# Reading a minibinder's interface, mutation by mutation

We start with a 77-residue minibinder, modelled against a bacterial transcription activator effector binding domain-containing protein from an unclassified Mesotoga.

The target sequence, which may be a single domain of that protein: MTKMVTLTELKNHLAIQDDKHDLRLNALLRGAIAFVKSYCGRQFTYGTYTEQVEFVNGVGFINESPIDEVVSVVDSMDNTYTVWYTTNLCMIKLETKTNDILTVAYKGGYNTIPEDLKLGVMQYCEYMWNKPMGVHGTGEAELRTYYEDFDTSVIDLYKVVRT

The starting binder: NDSDEVKKRSSRVLKFIEKLIIRLRRALRRHGDEITIVIRKRPPGDSDDDDDDDDKKKKEKKITAKEAFQETIRDLQ

Here is the predicted structure of the unmutated complex.
Amino acid sequence: MTKMVTLTELKNHLAIQDDKHDLRLNALLRGAIAFVKSYCGRQFTYGTYTEQVEFVNGVGFINESPIDEVVSVVDSMDNTYTVWYTTNLCMIKLETKTNDILTVAYKGGYNTIPEDLKLGVMQYCEYMWNKPMGVHGTGEAELRTYYEDFDTSVIDLYKVVRT
Amino acid sequence: NDSDEVKKRSSRVLKFIEKLIIRLRRALRRHGDEITIVIRKRPPGDSDDDDDDDDKKKKEKKITAKEAFQETIRDLQ
């Protein structure tokens, strides 16, 4: 099972060397992973996915990348479609110029989570770790300057394109 | 009204072109100028290929981002 970010990676990012906070850090890590998945509209990890995809003139886009294998493309009448696809663009092309919503089953996602995506998860954990709950003490103007606006620019590169 | 249907279809194509441009920019940022295309006649899970040619199942072709864009624009027209 591919884990997006491990506790060890997070502790290294935060320069935490003891085990005193492991329960809280694990809870933040689980929350950060869930947030990034929800914000991006993606699962990221390698697996089998099924999506309803709008095809325009035989061209359609899926959400998870990279694509390893397209398992099937089927319409509501169980007709199957001949396809070819691009691994880098998350794009499926049908041999026919069909305009329809088809069910696409495919294998895709990251076997190795990109380092910048891992950084985005850890940055969110760091943001939440340093929130003023009295644990980090001096959350006055300095803390507000640092964490007032969480910067999503790193994870925005992974967010599903909506137009 | 046929004019309204044509305008609606054209708007959907333009939205797809916008999606394509965004995906191309992301691919170039992450993978460089080459785009990998996997060519198959049928979905892999549906293939009963009696030709005994394993190269046909995952034949890959590399093209430039410009070539991928031009091919896809032709497909959308």

Nothing here is measured in a lab: both the structures and the effect of each mutation are computed predictions.

The binder's first helix supplies most of the interface. Its F16, K19 and L20 gather around the target's F61, while its R23 hydrogen-bonds to the target backbone. Toward the ends of this helix, R12 and R30 form salt bridges with the target's E54 and D116. The binder's first strand meets target residues N88 and L89, and its second helix rests L76 on the target's V56 and V59.

## L24->E/A27->M

Our first candidate, L24->E/A27->M, is predicted to diminish binding. In the binder, L24 lies against the target's L89, and A27 only grazes N88 and L89. After the change, the model cannot place the binder reliably. A charge beside a leucine could be costly, as could extra bulk, but we cannot separate the two. We keep the starting design.

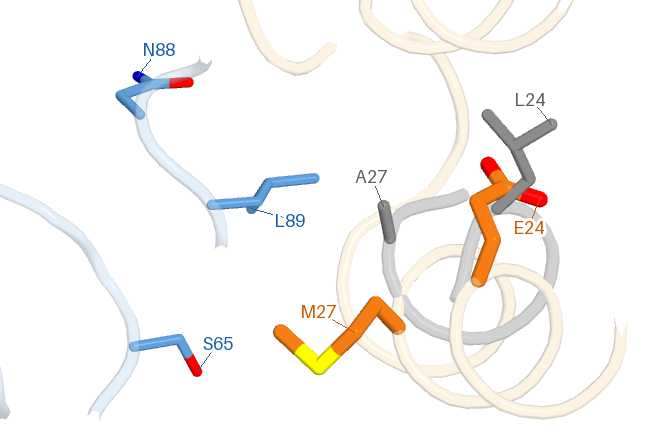
L24->E/A27->M near target S65, N88 and L89, with old side chains in gray, new ones in orange and target residues in blue. Throughout, dashed lines are the polar contacts of just the one model drawn; the text counts only contacts that most of the models share.

## R30->M/L76->K

R30->M/L76->K is predicted to be damaging too. Methionine cannot reproduce R30's salt bridge to the target's D116 or its side-chain hydrogen bonding to Y158. Lysine, meanwhile, brings a charge to the spot where L76 covers two target valines. Either could explain why no dependable pose emerges.

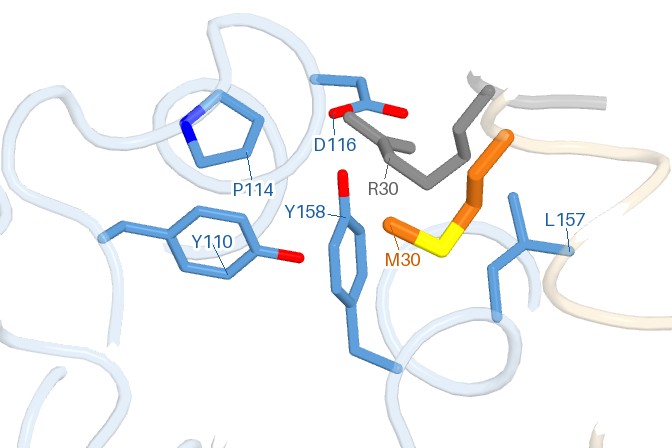
R30->M with target Y110, P114, D116, L157 and Y158.

## I35->S/L76->M

With I35->S/L76->M, the prediction is that the pair is tolerated. Serine gives up the strand's packing on target L89, and methionine keeps the backbone hydrogen bond to target N57 but loses the valines. New contacts appear along the binder's strand, from T36 to target T86 and from I39 to target Y85, perhaps compensating. With no net gain, the starting design stays.

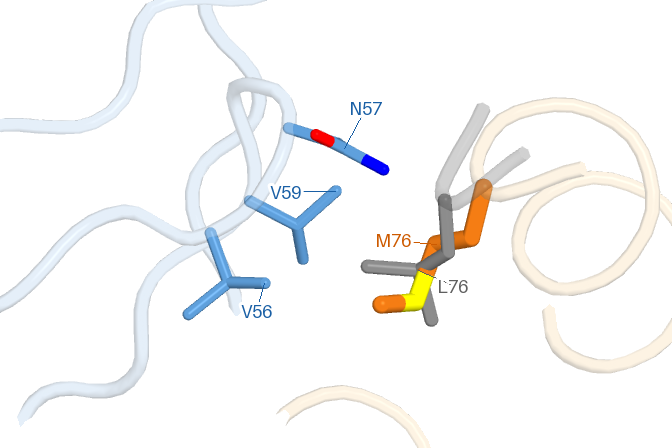
L76->M beside target V56, N57 and V59.

## E34->L

E34->L leaves predicted binding about where it is. This binder loop position only brushes the target's N88, with either side chain. Leucine apparently finds little to bury itself against, and we do not keep it.

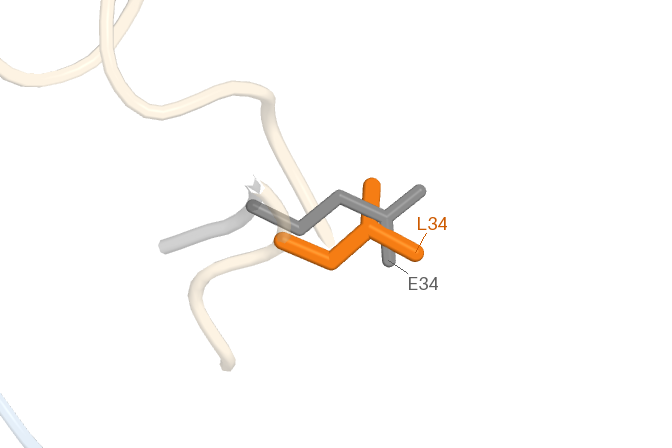
E34->L, with no target residue near enough to draw.

## R74->M

For R74->M, the expected effect is neutral. Arginine and methionine alike sit on the binder's second helix at the fringe of target K97. Removing a positive charge near a lysine might sound useful, but the contact is probably too faint to matter.

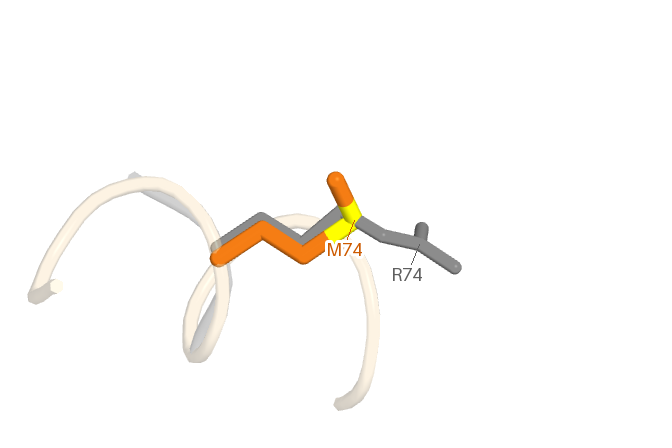
R74->M, with no target residue within drawing range.

## V13->L/R30->P

The candidate V13->L/R30->P is predicted to weaken binding. The binder's V13 has only marginal contact with target V56, whereas R30 engages D116 and Y158. Proline lacks arginine's charge and tends to disrupt helices, making it the likelier suspect, although the leucine may contribute. The resulting pose is too uncertain to tell us.

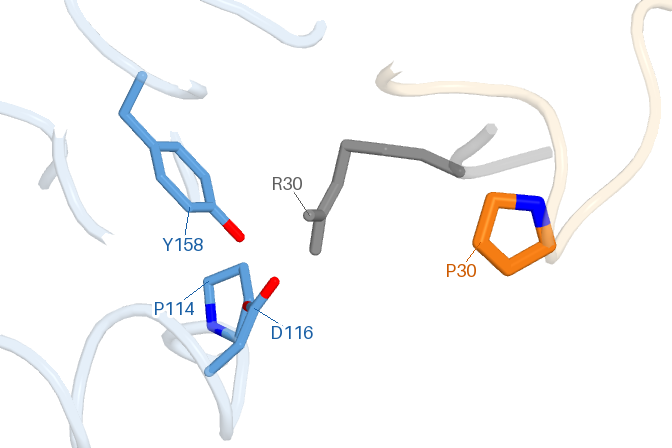
R30->P, laid onto the earlier design's pose, with target P114, D116 and Y158.

## K19->L/L20->K

Swapping two neighbors on the first helix, K19->L/L20->K, is predicted to be damaging. The binder's K19 lies along target F61, V161 and T163, and L20 also touches F61. The swap preserves composition, yet the binder no longer docks convincingly. Plausibly, it matters which position presents a charge to that aromatic ring.

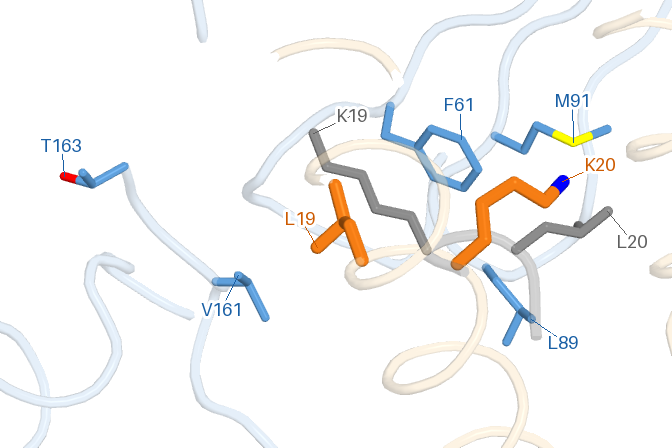
K19->L/L20->K among target F61, L89, M91, V161 and T163.

## K19->N/L76->M

Predicted binding falls with K19->N/L76->M, and again there is no trustworthy pose. We have seen M76 tolerated alongside a different mutation, so suspicion leans toward binder position 19. Asparagine is short and polar, and may not replace the long lysine stem that reaches across target F61 and V161.

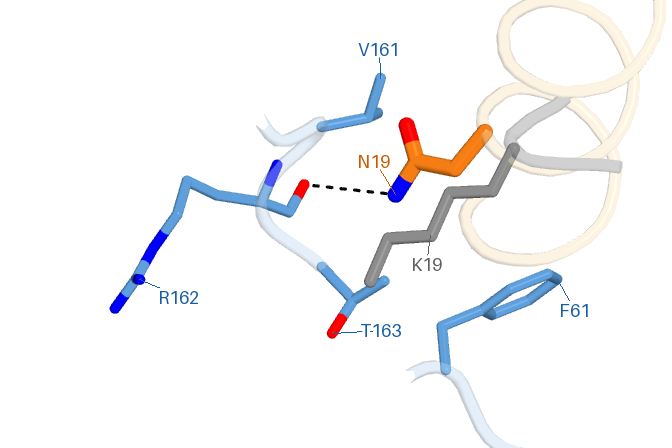
K19->N with target F61, V161, R162 and T163.

## L20->V/L76->A

L20->V/L76->A is expected to diminish binding. Both mutations shrink a binder leucine, one facing target F61 and the other facing V56 and V59, and the model fails to settle on a placement. Staying nonpolar may not be enough if the side chains no longer reach. The starting design is still the best design so far.

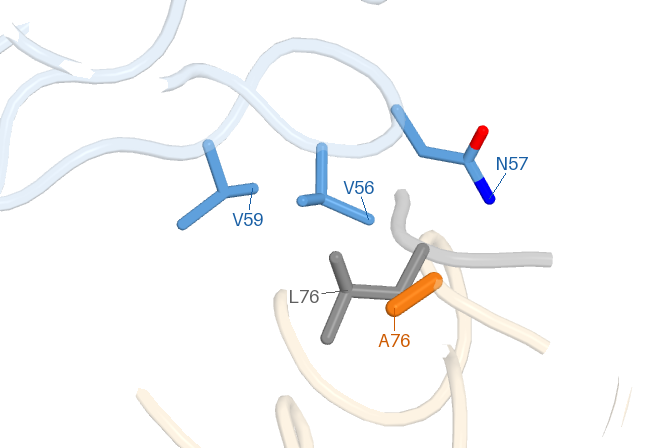
L76->A opposite target V56, N57 and V59.

## K19->R/R40->A

K19->R/R40->A is predicted to be advantageous. Arginine preserves the lysine's packing on target F61, V161 and T163. In the loop after the binder's first strand, R40 only skims the target, whereas A40 packs on V83 and makes a backbone hydrogen bond with W84. Elsewhere, the binder's D75 gains a hydrogen bond to target Y85, while R23 loses one to target I62.

A small side chain may let the two backbones approach, but neither mutation is tested alone. We carry both forward as the best design so far.

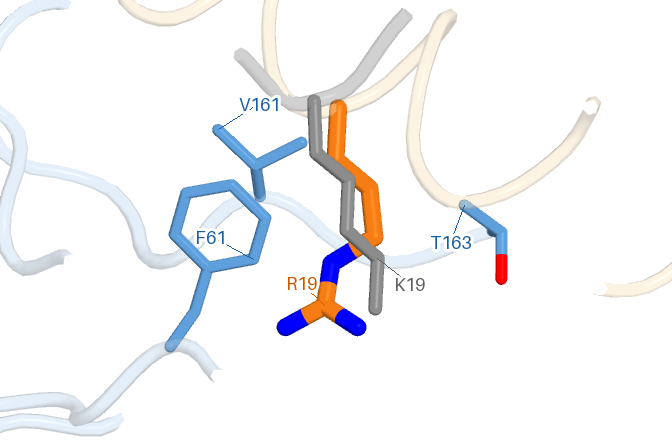
K19->R against target F61, V161 and T163.

## R29->L/D75->K

On that background, R29->L/D75->K is predicted to be damaging. The binder's L29 touches target L157 just as R29 does. At binder position 75, lysine trades the hydrogen bond with target Y85 for packing on W84, and remains against K93. The lost bond and the adjacent positive charges offer a reasonable, though unproven, explanation. We discard the pair.

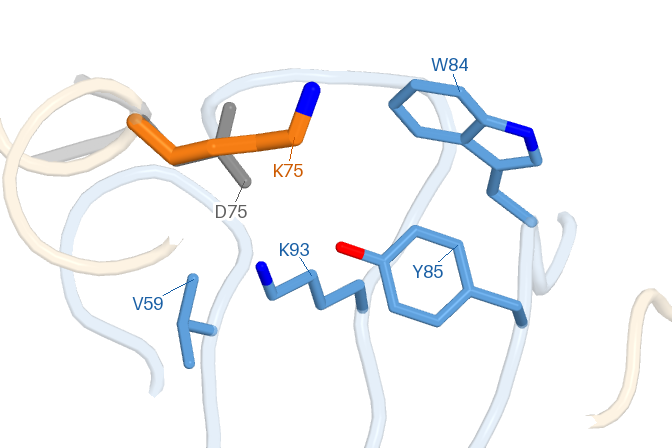
D75->K near target V59, W84, Y85 and K93.

## R23->L

The single mutation R23->L is predicted to boost binding substantially. The binder's R23 packs on target F61, L89, C90 and V161 and hydrogen-bonds to the backbone of L89. Leucine retains only the packing on F61 and L89. Nearby, the binder's R19 leaves target T163 and gains a hydrogen bond to the backbone of V161.

Why would fewer contacts at this position help? The patch is largely hydrophobic, and leucine probably covers it without the cost of stripping water from a charged group. This candidate becomes the best design so far.

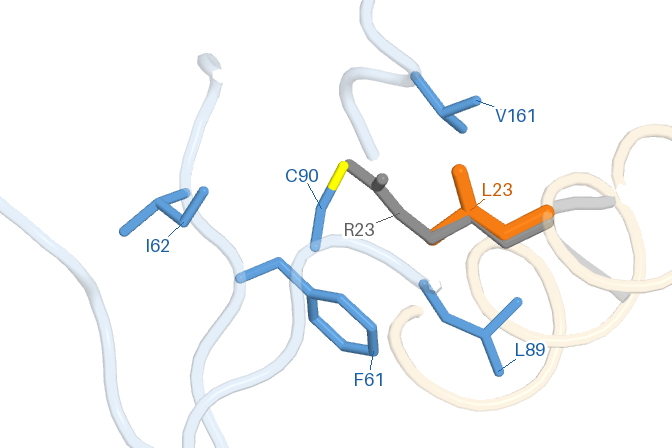
R23->L with target F61, I62, L89, C90 and V161.

## I39->Q/L76->I

Next comes I39->Q/L76->I, which is predicted to diminish binding. Where the binder's I39 hardly meets the target, glutamine packs on W84 and hydrogen-bonds to E95. Isoleucine at 76 keeps target V59 but loses V56, and the binder's R30 loses its packing on target Y158. These losses may outweigh the gains, although M76 loses the valines in a tolerated candidate, so V56 alone is an incomplete explanation. Neither mutation stays.

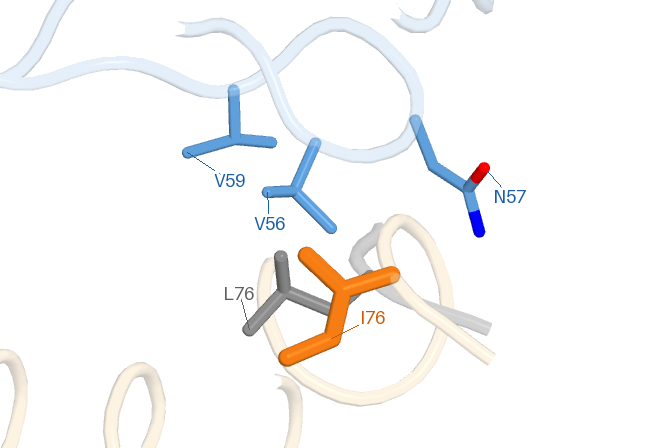
L76->I beside target V56, N57 and V59.

## R9->F

R9->F is predicted to be severely damaging. Early in the binder's first helix, R9 makes only glancing contact with target N57 and N99, while phenylalanine packs on V56 and N57. The contacts do not explain the drop. We leave it behind, noting that added packing need not improve a design.

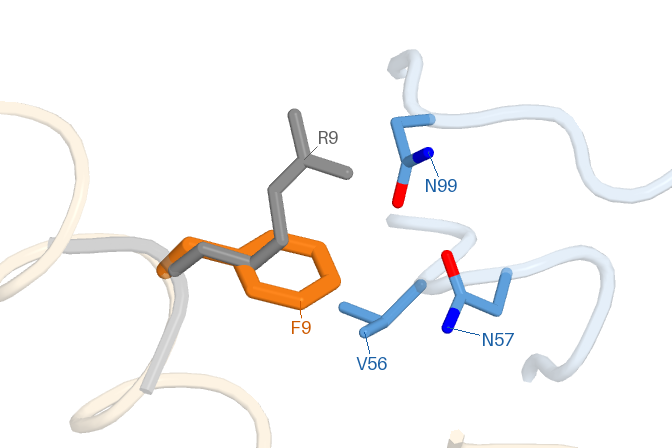
R9->F near target V56, N57 and N99.

## I39->K/K41->F

The pair I39->K/K41->F is predicted to be tolerated, without a gain. The binder's K39 lies on target W84 and forms a salt bridge with E95. Its F41 reaches target T82, where lysine has no lasting contact. However, binder T36 loses its hydrogen bonds to target N88, and K15 loses one to target T163. The changes may cancel, and the best design so far stands.

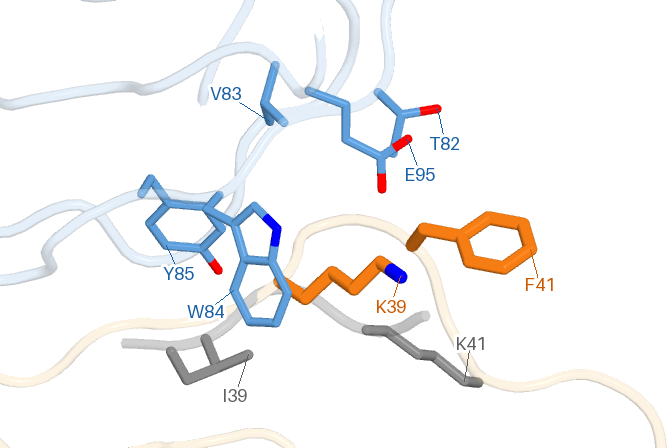
I39->K/K41->F along target T82, V83, W84, Y85 and E95.

## R30->Y/L76->R

A large loss of binding is predicted for R30->Y/L76->R. In the best design so far, binder R30 rests on target Y158 and L76 covers V56 and V59. Tyrosine removes a positive charge near target D116, while arginine introduces one over the valines. No credible pose remains, and we cannot apportion the blame.

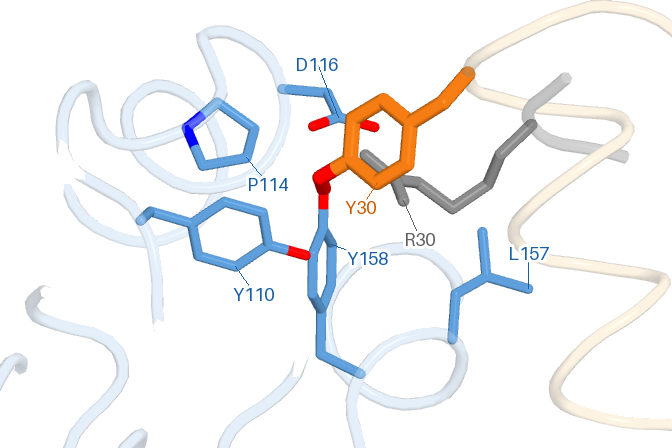
R30->Y with target Y110, P114, D116, L157 and Y158.

## I39->K/K61->R

I39->K/K61->R is predicted to boost binding. Once again the binder's K39 lays its stem on target W84 and pairs its charge with E95. Binder T36 shifts its backbone hydrogen bond from target N88 to T87, and I35 gains packing on target T86. Position 61, on the binder's second strand, has no persistent target contact as lysine or arginine.

K39 is the tempting explanation, but it brings no gain when paired with F41, so the credit belongs to the combination. Both mutations enter the best design so far.

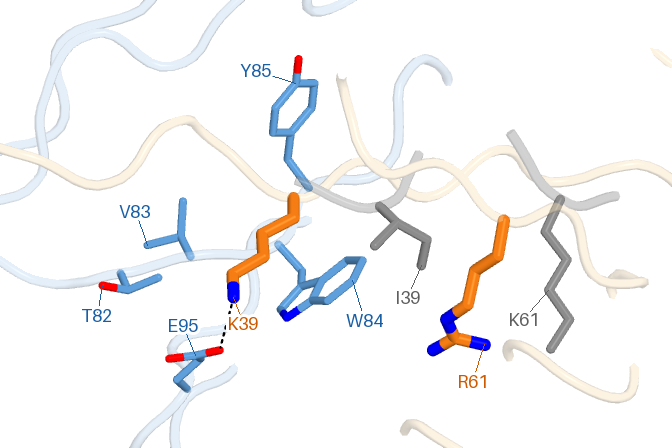
I39->K/K61->R, with target T82, V83, W84, Y85 and E95.

## D55->E

D55->E makes essentially no difference to predicted binding. It keeps the negative charge in a binder loop that does not steadily touch the target either way. We retain the aspartate.

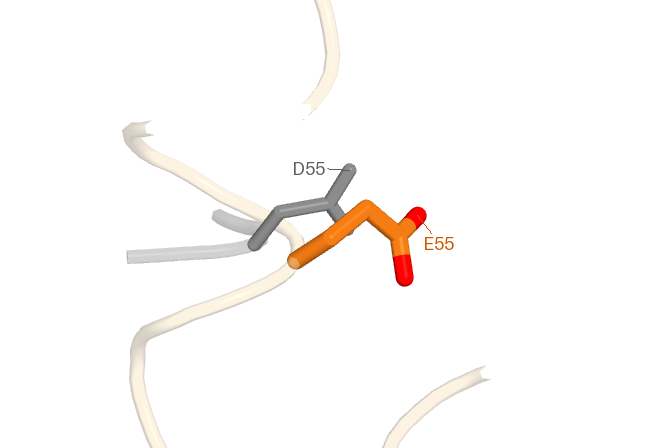
D55->E, with no target residue close enough to show.

## What this target wants from a binder

The best design overall carries K19->R/R23->L/I39->K/R40->A/K61->R. It has a confidently modelled interface and is predicted to bind far better than the starting design.

Its sequence: NDSDEVKKRSSRVLKFIERLIILLRRALRRHGDEITIVKAKRPPGDSDDDDDDDDKKKKERKITAKEAFQETIRDLQ

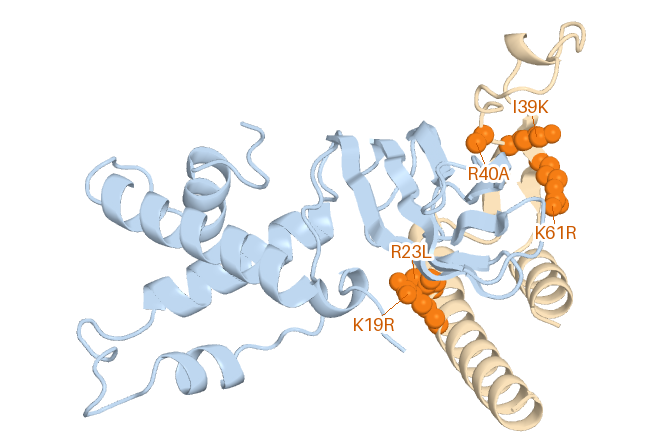
The final complex, with the target in pale blue, the binder in pale orange and side chains that differ from the start as orange spheres.

The predictions favor a nonpolar helix face over the target's V56, V59, F61 and L89, supplied by binder F16, L23 and L24. Leucine at 23 is the clearest lesson, because that mutation is tested alone. Around this core they favor long, positively charged binder side chains: R19 across target F61 and V161, R12 at target E54, R26 at the target backbone around L157, and R30 at target D116 and Y158. Every candidate that replaces R30 fares worse, though each has a second mutation.

They also favor a binder strand paired backbone to backbone with the target's V83 to T87 stretch, with lysine at 39 reaching target W84 and E95, and a small residue at 40. On the binder's second helix, they favor keeping D75 beside target K93 and L76 over the valines.

The predictions argue against phenylalanine at binder position 9. More tentatively, since the evidence comes from pairs, they discourage charges at 20, 24 and 76, shorter side chains at 19 and 20, and lysine at 75. The mutations tried at binder positions 34, 55 and 74, which scarcely meet the target if at all, offer no predicted gain.